Client: The target is the aromatic-ring-hydroxylating dioxygenase subunit beta from Actinomycetes.

Target sequence: MTEVERNGAAETDIPDRERESVPREEVLRLLHRACTTLDERRYRHWIDLFAQNGRYIAISLENFENGWPLAVIDDNRSSMLDRAEMIEKYWSIEPSRTRRMVSNVEIDVAEPNLLKVRSAFVVYVTNSVGQVEIQATGTYYDEICHTDRWRFLRRTAVHDNDLLTHPVTYPL

Starting minibinder: MEFFEKLIEKIKNENRKETAKKYAKALKEFKDNPRIARQILRNLREELMIGLVAKGILTPEEVEEMFDELVKKEFGIEIS

This is the structural model for those sequences.
Amino acid sequence: MTEVERNGAAETDIPDRERESVPREEVLRLLHRACTTLDERRYRHWIDLFAQNGRYIAISLENFENGWPLAVIDDNRSSMLDRAEMIEKYWSIEPSRTRRMVSNVEIDVAEPNLLKVRSAFVVYVTNSVGQVEIQATGTYYDEICHTDRWRFLRRTAVHDNDLLTHPVTYPL
Amino acid sequence: MEFFEKLIEKIKNENRKETAKKYAKALKEFKDNPRIARQILRNLREELMIGLVAKGILTPEEVEEMFDELVKKEFGIEIS
């Protein structure tokens, strides 16, 4: 009788209440904080954006598409803290100012307290003579969970460039 | 390859050690592809720097002697 109308409405339109329940502002705040904490070299604050069982993965697009287990970074929380120690110990060697832009944010609600978020990123770097270059471009695939606040359960940074010019000690 | 495994076993962080083992295994599969092998070797070197050098288990000079020289000898690749 009207089964097609009901299915069509359910399949083609998200009810306004479900759209209103998507926490876009909180998601954007988290994504922006991930950018600023890294750009300002507050790496331990960046780690705090992750859930206790959180994971960060950086992988080239080529390796991601081929299914190779060749991530450049594959860290749980303890490994993130190890990386922070390396960064802190060799801080003066690291090239300098970066600026991350995140955009094209798409949010899918997997569960009430679990979001899948996809976004585009660009990492610009300013060298010692003031010239701006592009260090990396790519896509973030995020699983974001809510406990006391929205946190990364998993962030996968898929970078477009085949070979980073320097081994990636820093998260993208 | 077996020499890399001895270095990897010195890593105390278990997650990092497992990641390094994956690189060593992948290197056996991709050793005949210089572009991919170089990526794997750079990744593995970074695991040694973080897991060993930053922890004071090895010095940077020891990584150069025990890893970089072997990589150059076995693969003809300079990665540092």

Consultant: All the structures and outcomes here are computed predictions rather than measurements.

Client: How does Q39H+E46W+I50K+A54F fare? Beforehand, binder Q39 grazes the target, E46 hydrogen-bonds to target T169, I50 rests against target D82, R83 and M86, and A54 meets target M86 and K89.

Consultant: It is a large predicted loss, with no reliable binding arrangement. Burying a lysine beside target R83 may be costly, but the four edits cannot be separated.

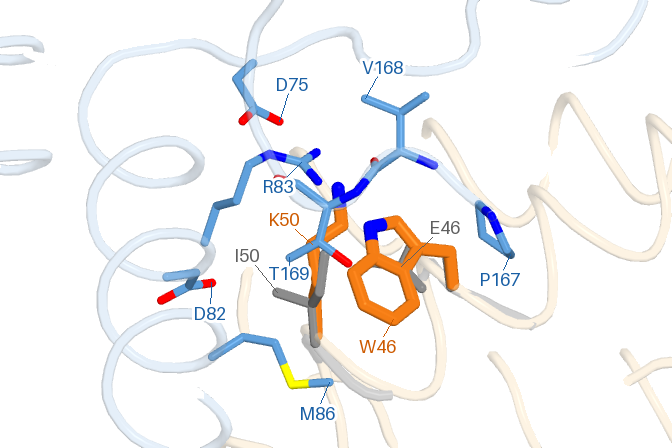
E46W+I50K overlaid on the earlier pose near target R83, M86 and T169, with old side chains gray, new ones orange and target residues blue. Only one of the repeated predictions is pictured each time, with dashes for its possible hydrogen bonds; only those that persist from model to model count as bonds in the text.

Client: What about N13M+N15D+I36L+E47A? Binder N13 hydrogen-bonds to target S78, S79 and D82, and N15 to target R55, S79 and the D74 backbone. I36 leans on target W68, and E47 skims target R83.

Consultant: This is predicted to destabilize the complex severely, leaving the binder's placement uncertain. Methionine cannot reproduce asparagine's hydrogen bonds, and aspartate has no side-chain donor for a backbone carbonyl, so this polar network plausibly breaks.

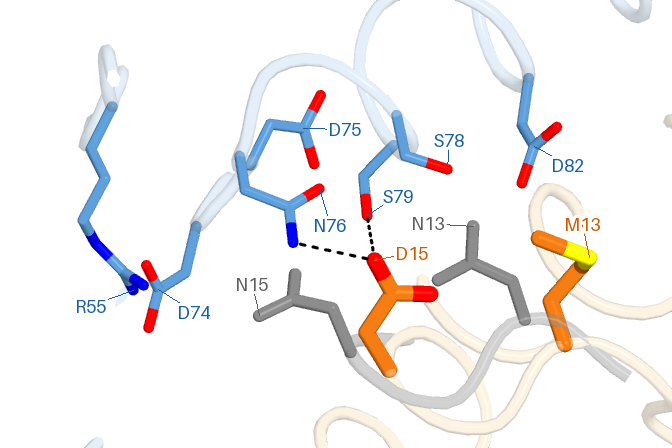
N13M+N15D near target R55, D74, S78, S79 and D82.

Client: And I40L+R42I+E46F+M49R? Binder I40 contacts target L70, R42 meets target P167 and the T165 backbone, E46 bonds to target T169, and M49 lies against target M86.

Consultant: Predicted binding diminishes. L40 and I42 keep their packing partners and F46 reaches target M86, P167 and T169, but the hydrogen bonds disappear, R49 finds no lasting partner, and binder I36 leaves target W68. The added nonpolar contact apparently cannot compensate.

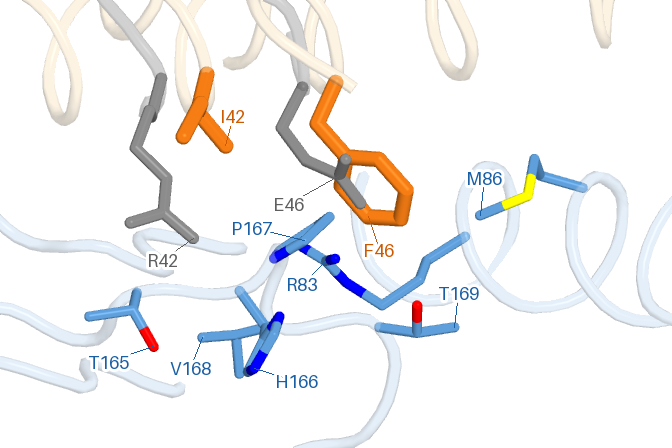
R42I+E46F near target M86, T165, P167 and T169.

Client: What does I36A do alone, shortening the side chain against target W68?

Consultant: Predicted binding is essentially unchanged, so the starting design stays. A36 loses that contact while binder A26 picks up target L70, suggesting that the isoleucine is dispensable.

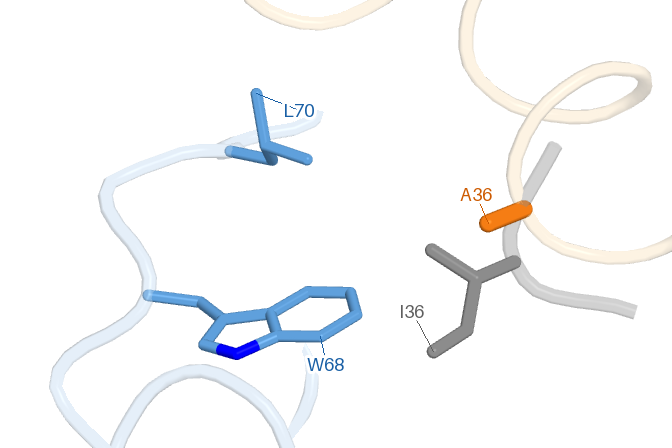
I36A beside target W68 and L70.

Client: How about N15T+R16L+Q39E+A54V? Binder N15 makes its hydrogen bonds, and R16 forms salt bridges with target D75 and D82. Q39 brushes target N63, and A54 sits on target M86.

Consultant: The predicted loss is large, and no dependable pose emerges. Removing the neighboring amide and positive charge may undo a polar anchor, though no edit is isolated.

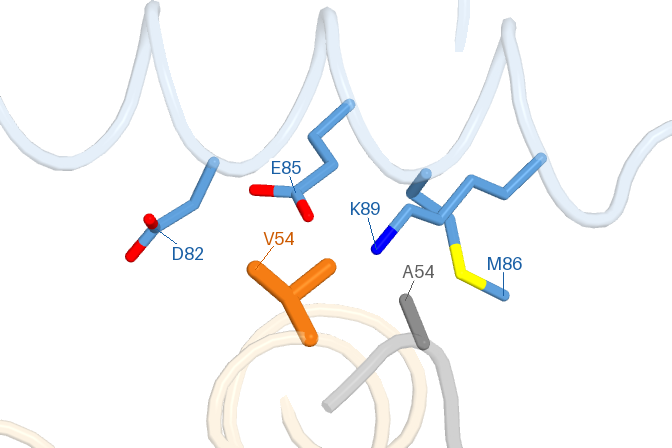
A54V among target D82, E85, M86 and K89.

Client: And N15T+R42K+E46T+A54D? The original residues contact target S79, T165, T169 and M86, respectively, among others.

Consultant: This variant is predicted to diminish binding sharply, without a trustworthy structure to inspect. Threonine may not reach asparagine's partners, and the aspartate could be repelled by target D82 and E85.

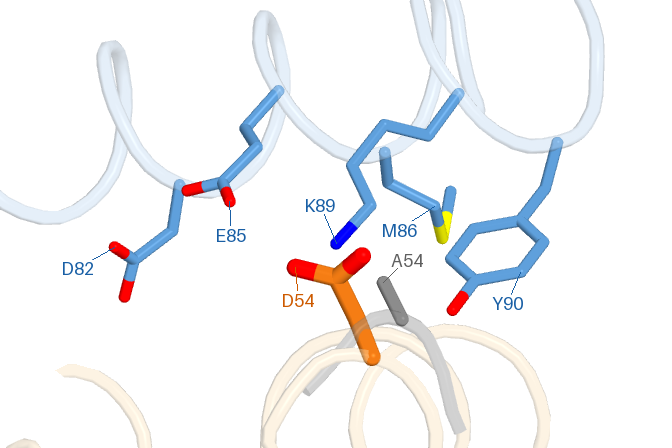
A54D near target D82, E85, M86 and K89.

Client: What happens with N15Q+R16Q+R42Y+E46H? Binder N15 and R16 engage the target stretch from D74 to D82, while R42 and E46 hydrogen-bond to target T165 and T169.

Consultant: A large loss is predicted, again with uncertain placement. Glutamine keeps asparagine's amide but adds length, and it lacks arginine's charge, so being polar may not suffice here.

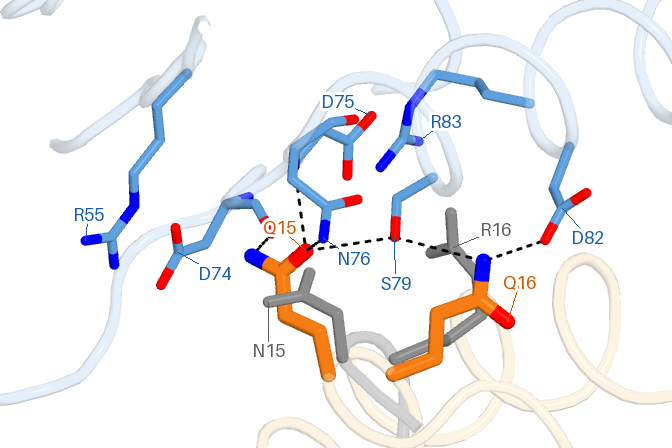
N15Q+R16Q near target R55, D74, D75, S79 and D82.

Client: What of R42H+M49F+V53A+K55V? Binder R42 bonds to the target T165 backbone, M49 contacts target M86, V53 grazes target Y90, and K55 pairs with target D82 and E85.

Consultant: It is predicted to destabilize the complex greatly. F49 nestles against target M86 and Y90, but H42 and V55 make only faint contact, and A53 has no stable partner. Losing the lysine's salt bridges and the arginine's hydrogen bond probably outweighs the new packing.

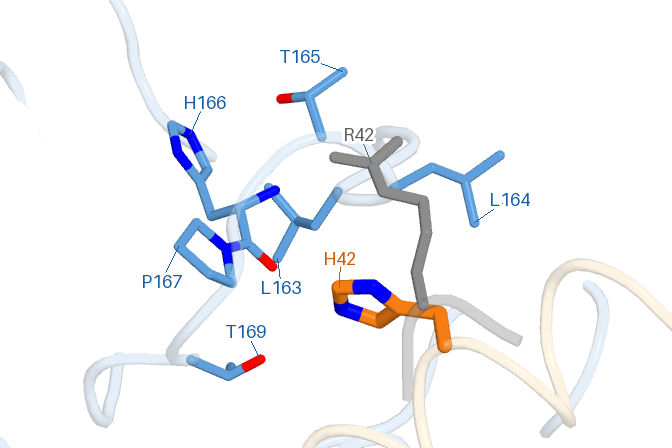
R42H beside target T165, H166 and P167.

Client: And A54M? The alanine touches target M86, and its backbone hydrogen-bonds to target K89.

Consultant: That is a predicted gain, and it becomes the best design so far. M54 lies against target M86 and K89, where a longer nonpolar side chain probably fills space better. Elsewhere, binder Q39 bonds to target N63 and E46 pairs with target R83, although M49 leaves target M86.

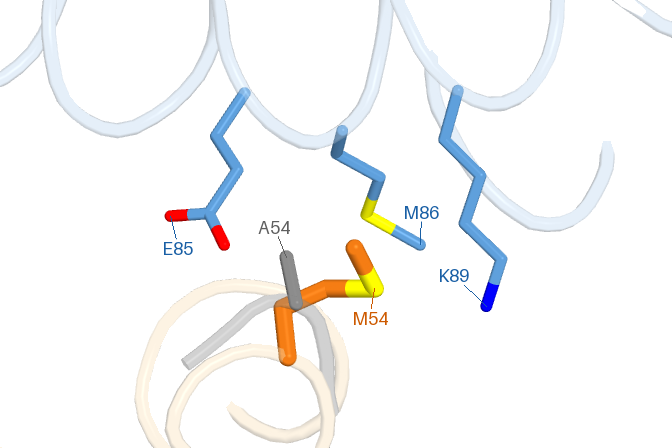
A54M with target E85, M86 and K89.

Client: Building on that, what about K22R+A26G+E29Q+I36K? Binder K22 forms a salt bridge with target D74, A26 skims target L70, E29 has no lasting contact, and I36 rests on target W68.

Consultant: This is predicted to boost binding, and all four edits carry forward. R22 keeps the salt bridge and adds target P69, despite approaching positively charged target R55. G26 and Q29 only brush the surface. K36 retains target W68 while adding a salt bridge to E62 and a hydrogen bond to N63. Lysine's nonpolar stem and charged tip seem well suited there, though its contribution is not isolated.

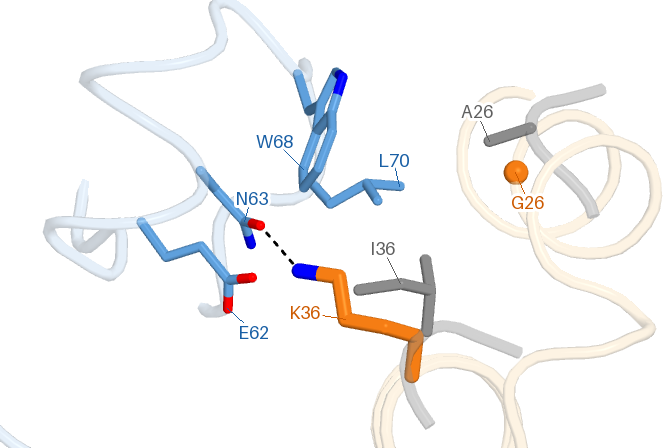
A26G+I36K near target E62, N63, W68 and L70.

Client: What does V53T do? In the best design so far, this valine has no persistent target contact.

Consultant: It gives a predicted loss. T53 only grazes target M86, and contacts shift around binder N13, N15 and R16. These changes do not clearly explain the result.

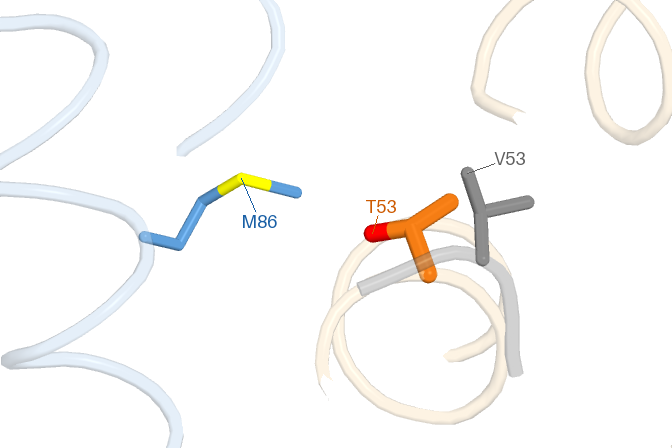
V53T beside target M86.

Client: How does Y23N+Q39E+M54V+K55H compare? Binder Y23 bonds to the target A71 backbone, Q39 skims target L163 and T165, M54 contacts target E85 and M86, and K55 pairs with target D82.

Consultant: The set is predicted to stabilize the complex and becomes the best design so far. N23 rests on target L70, and E39 hydrogen-bonds to target N63 despite the nearby negative charge of target E62. V54 fits against target D82, E85 and M86, while H55 hydrogen-bonds to target D82. Binder N43 also gains a bond to the target L70 backbone, so the benefit may be spread out. Since E39 and V54 are accommodated here, the earlier loss involving them more likely came from N15T+R16L.

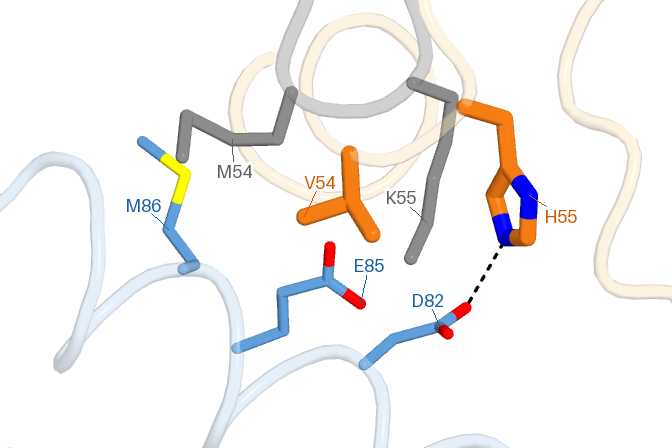
M54V+K55H against target D82, E85 and M86.

Client: And R22K+N23K+E39Q+E46D? Binder R22 engages target P69 and D74, N23 touches target L70, E39 bonds to target N63, and E46 pairs with target R83.

Consultant: The prediction is about level, and the edits are not kept. Both salt bridges fade, but K23 bonds to the target backbone at A71 and V72, Q39 does so at D162, and D46 meets target W91. The exchanges seem to cancel.

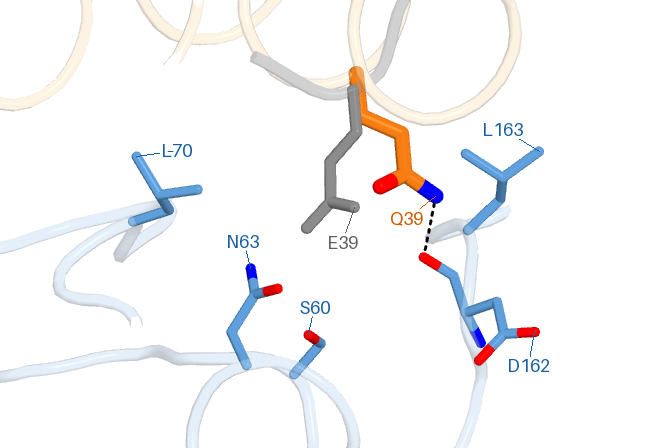
E39Q near target N63, D162 and L163.

Client: What about N13K+R16Y+F30L+I40M? Binder N13 bonds to target S78, S79 and D82, and R16 pairs with target D75. F30 covers target W68 and L70, and I40 also meets that leucine.

Consultant: The result is a large predicted loss. K13 gains a salt bridge to target D82 but loses S79, and Y16 cannot pair with target D75. L30 gives up target L70, while M40 adds target W68. A disrupted polar anchor is again plausible, though the altered packing may contribute.

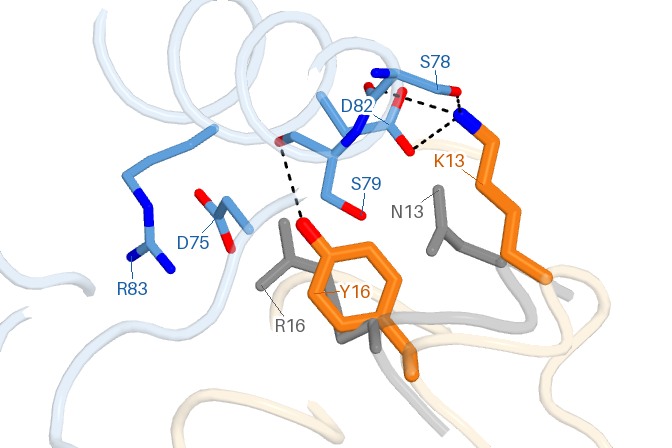
N13K+R16Y near target D75, S78, S79 and D82.

Client: And P60E, where the proline lies against target Y90?

Consultant: Predicted binding hardly moves, so proline stays. E60 only brushes the tyrosine, suggesting that this contact matters little.

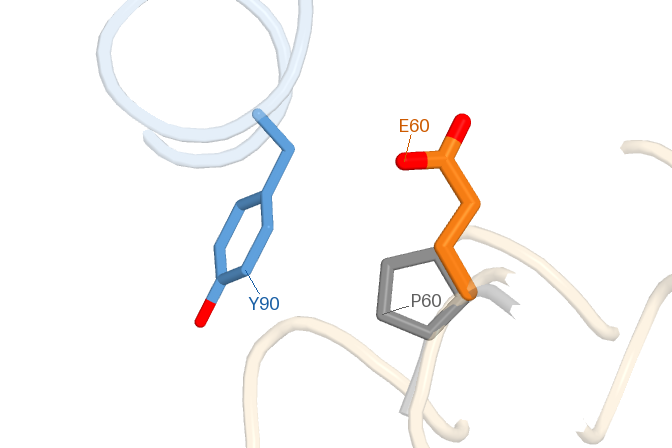
P60E beside target Y90.

Client: Which design is best overall?

Consultant: It carries K22R+Y23N+A26G+E29Q+I36K+Q39E+A54V+K55H, a large predicted gain over the start, with a confidently modelled interface.

Final sequence: MEFFEKLIEKIKNENRKETAKRNAKGLKQFKDNPRKAREILRNLREELMIGLVVHGILTPEEVEEMFDELVKKEFGIEIS

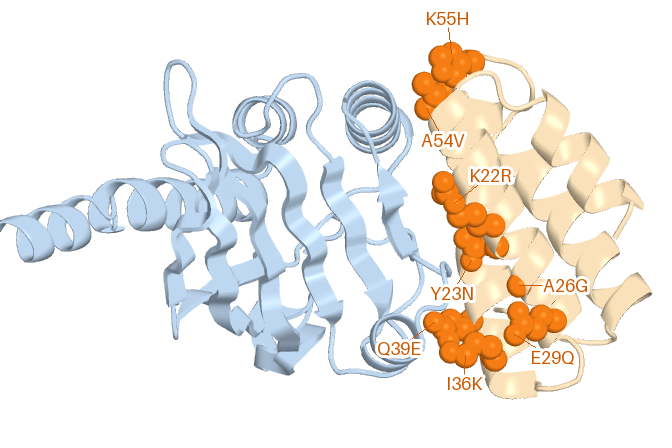
The final complex, with the target pale blue, the binder pale orange and side chains that differ from the start as orange spheres.

Client: So what does this target want from a binder?

Consultant: The predictions favor asparagines at binder positions 13 and 15 and arginine at 16, supplying hydrogen bonds and charge to the target stretch from D74 to D82. They also favor nonpolar cover: binder F30 and I40 over the patch formed by target W68 and L70, and binder M49, I50, V53 and a methionine or valine at 54 around target M86. Around these patches, the preferred design pairs binder R22 with target D74, R35 and K36 with target E62, E46 with target R83, and H55 with target D82.

The predictions argue against threonine at 53 and, more tentatively, charges at 49, 50 or 54. Every variant altering 13, 15 or 16 shows a large predicted loss, always alongside other edits, so that cluster is best left intact. Extra packing does not appear to repay the loss of well-placed polar contacts.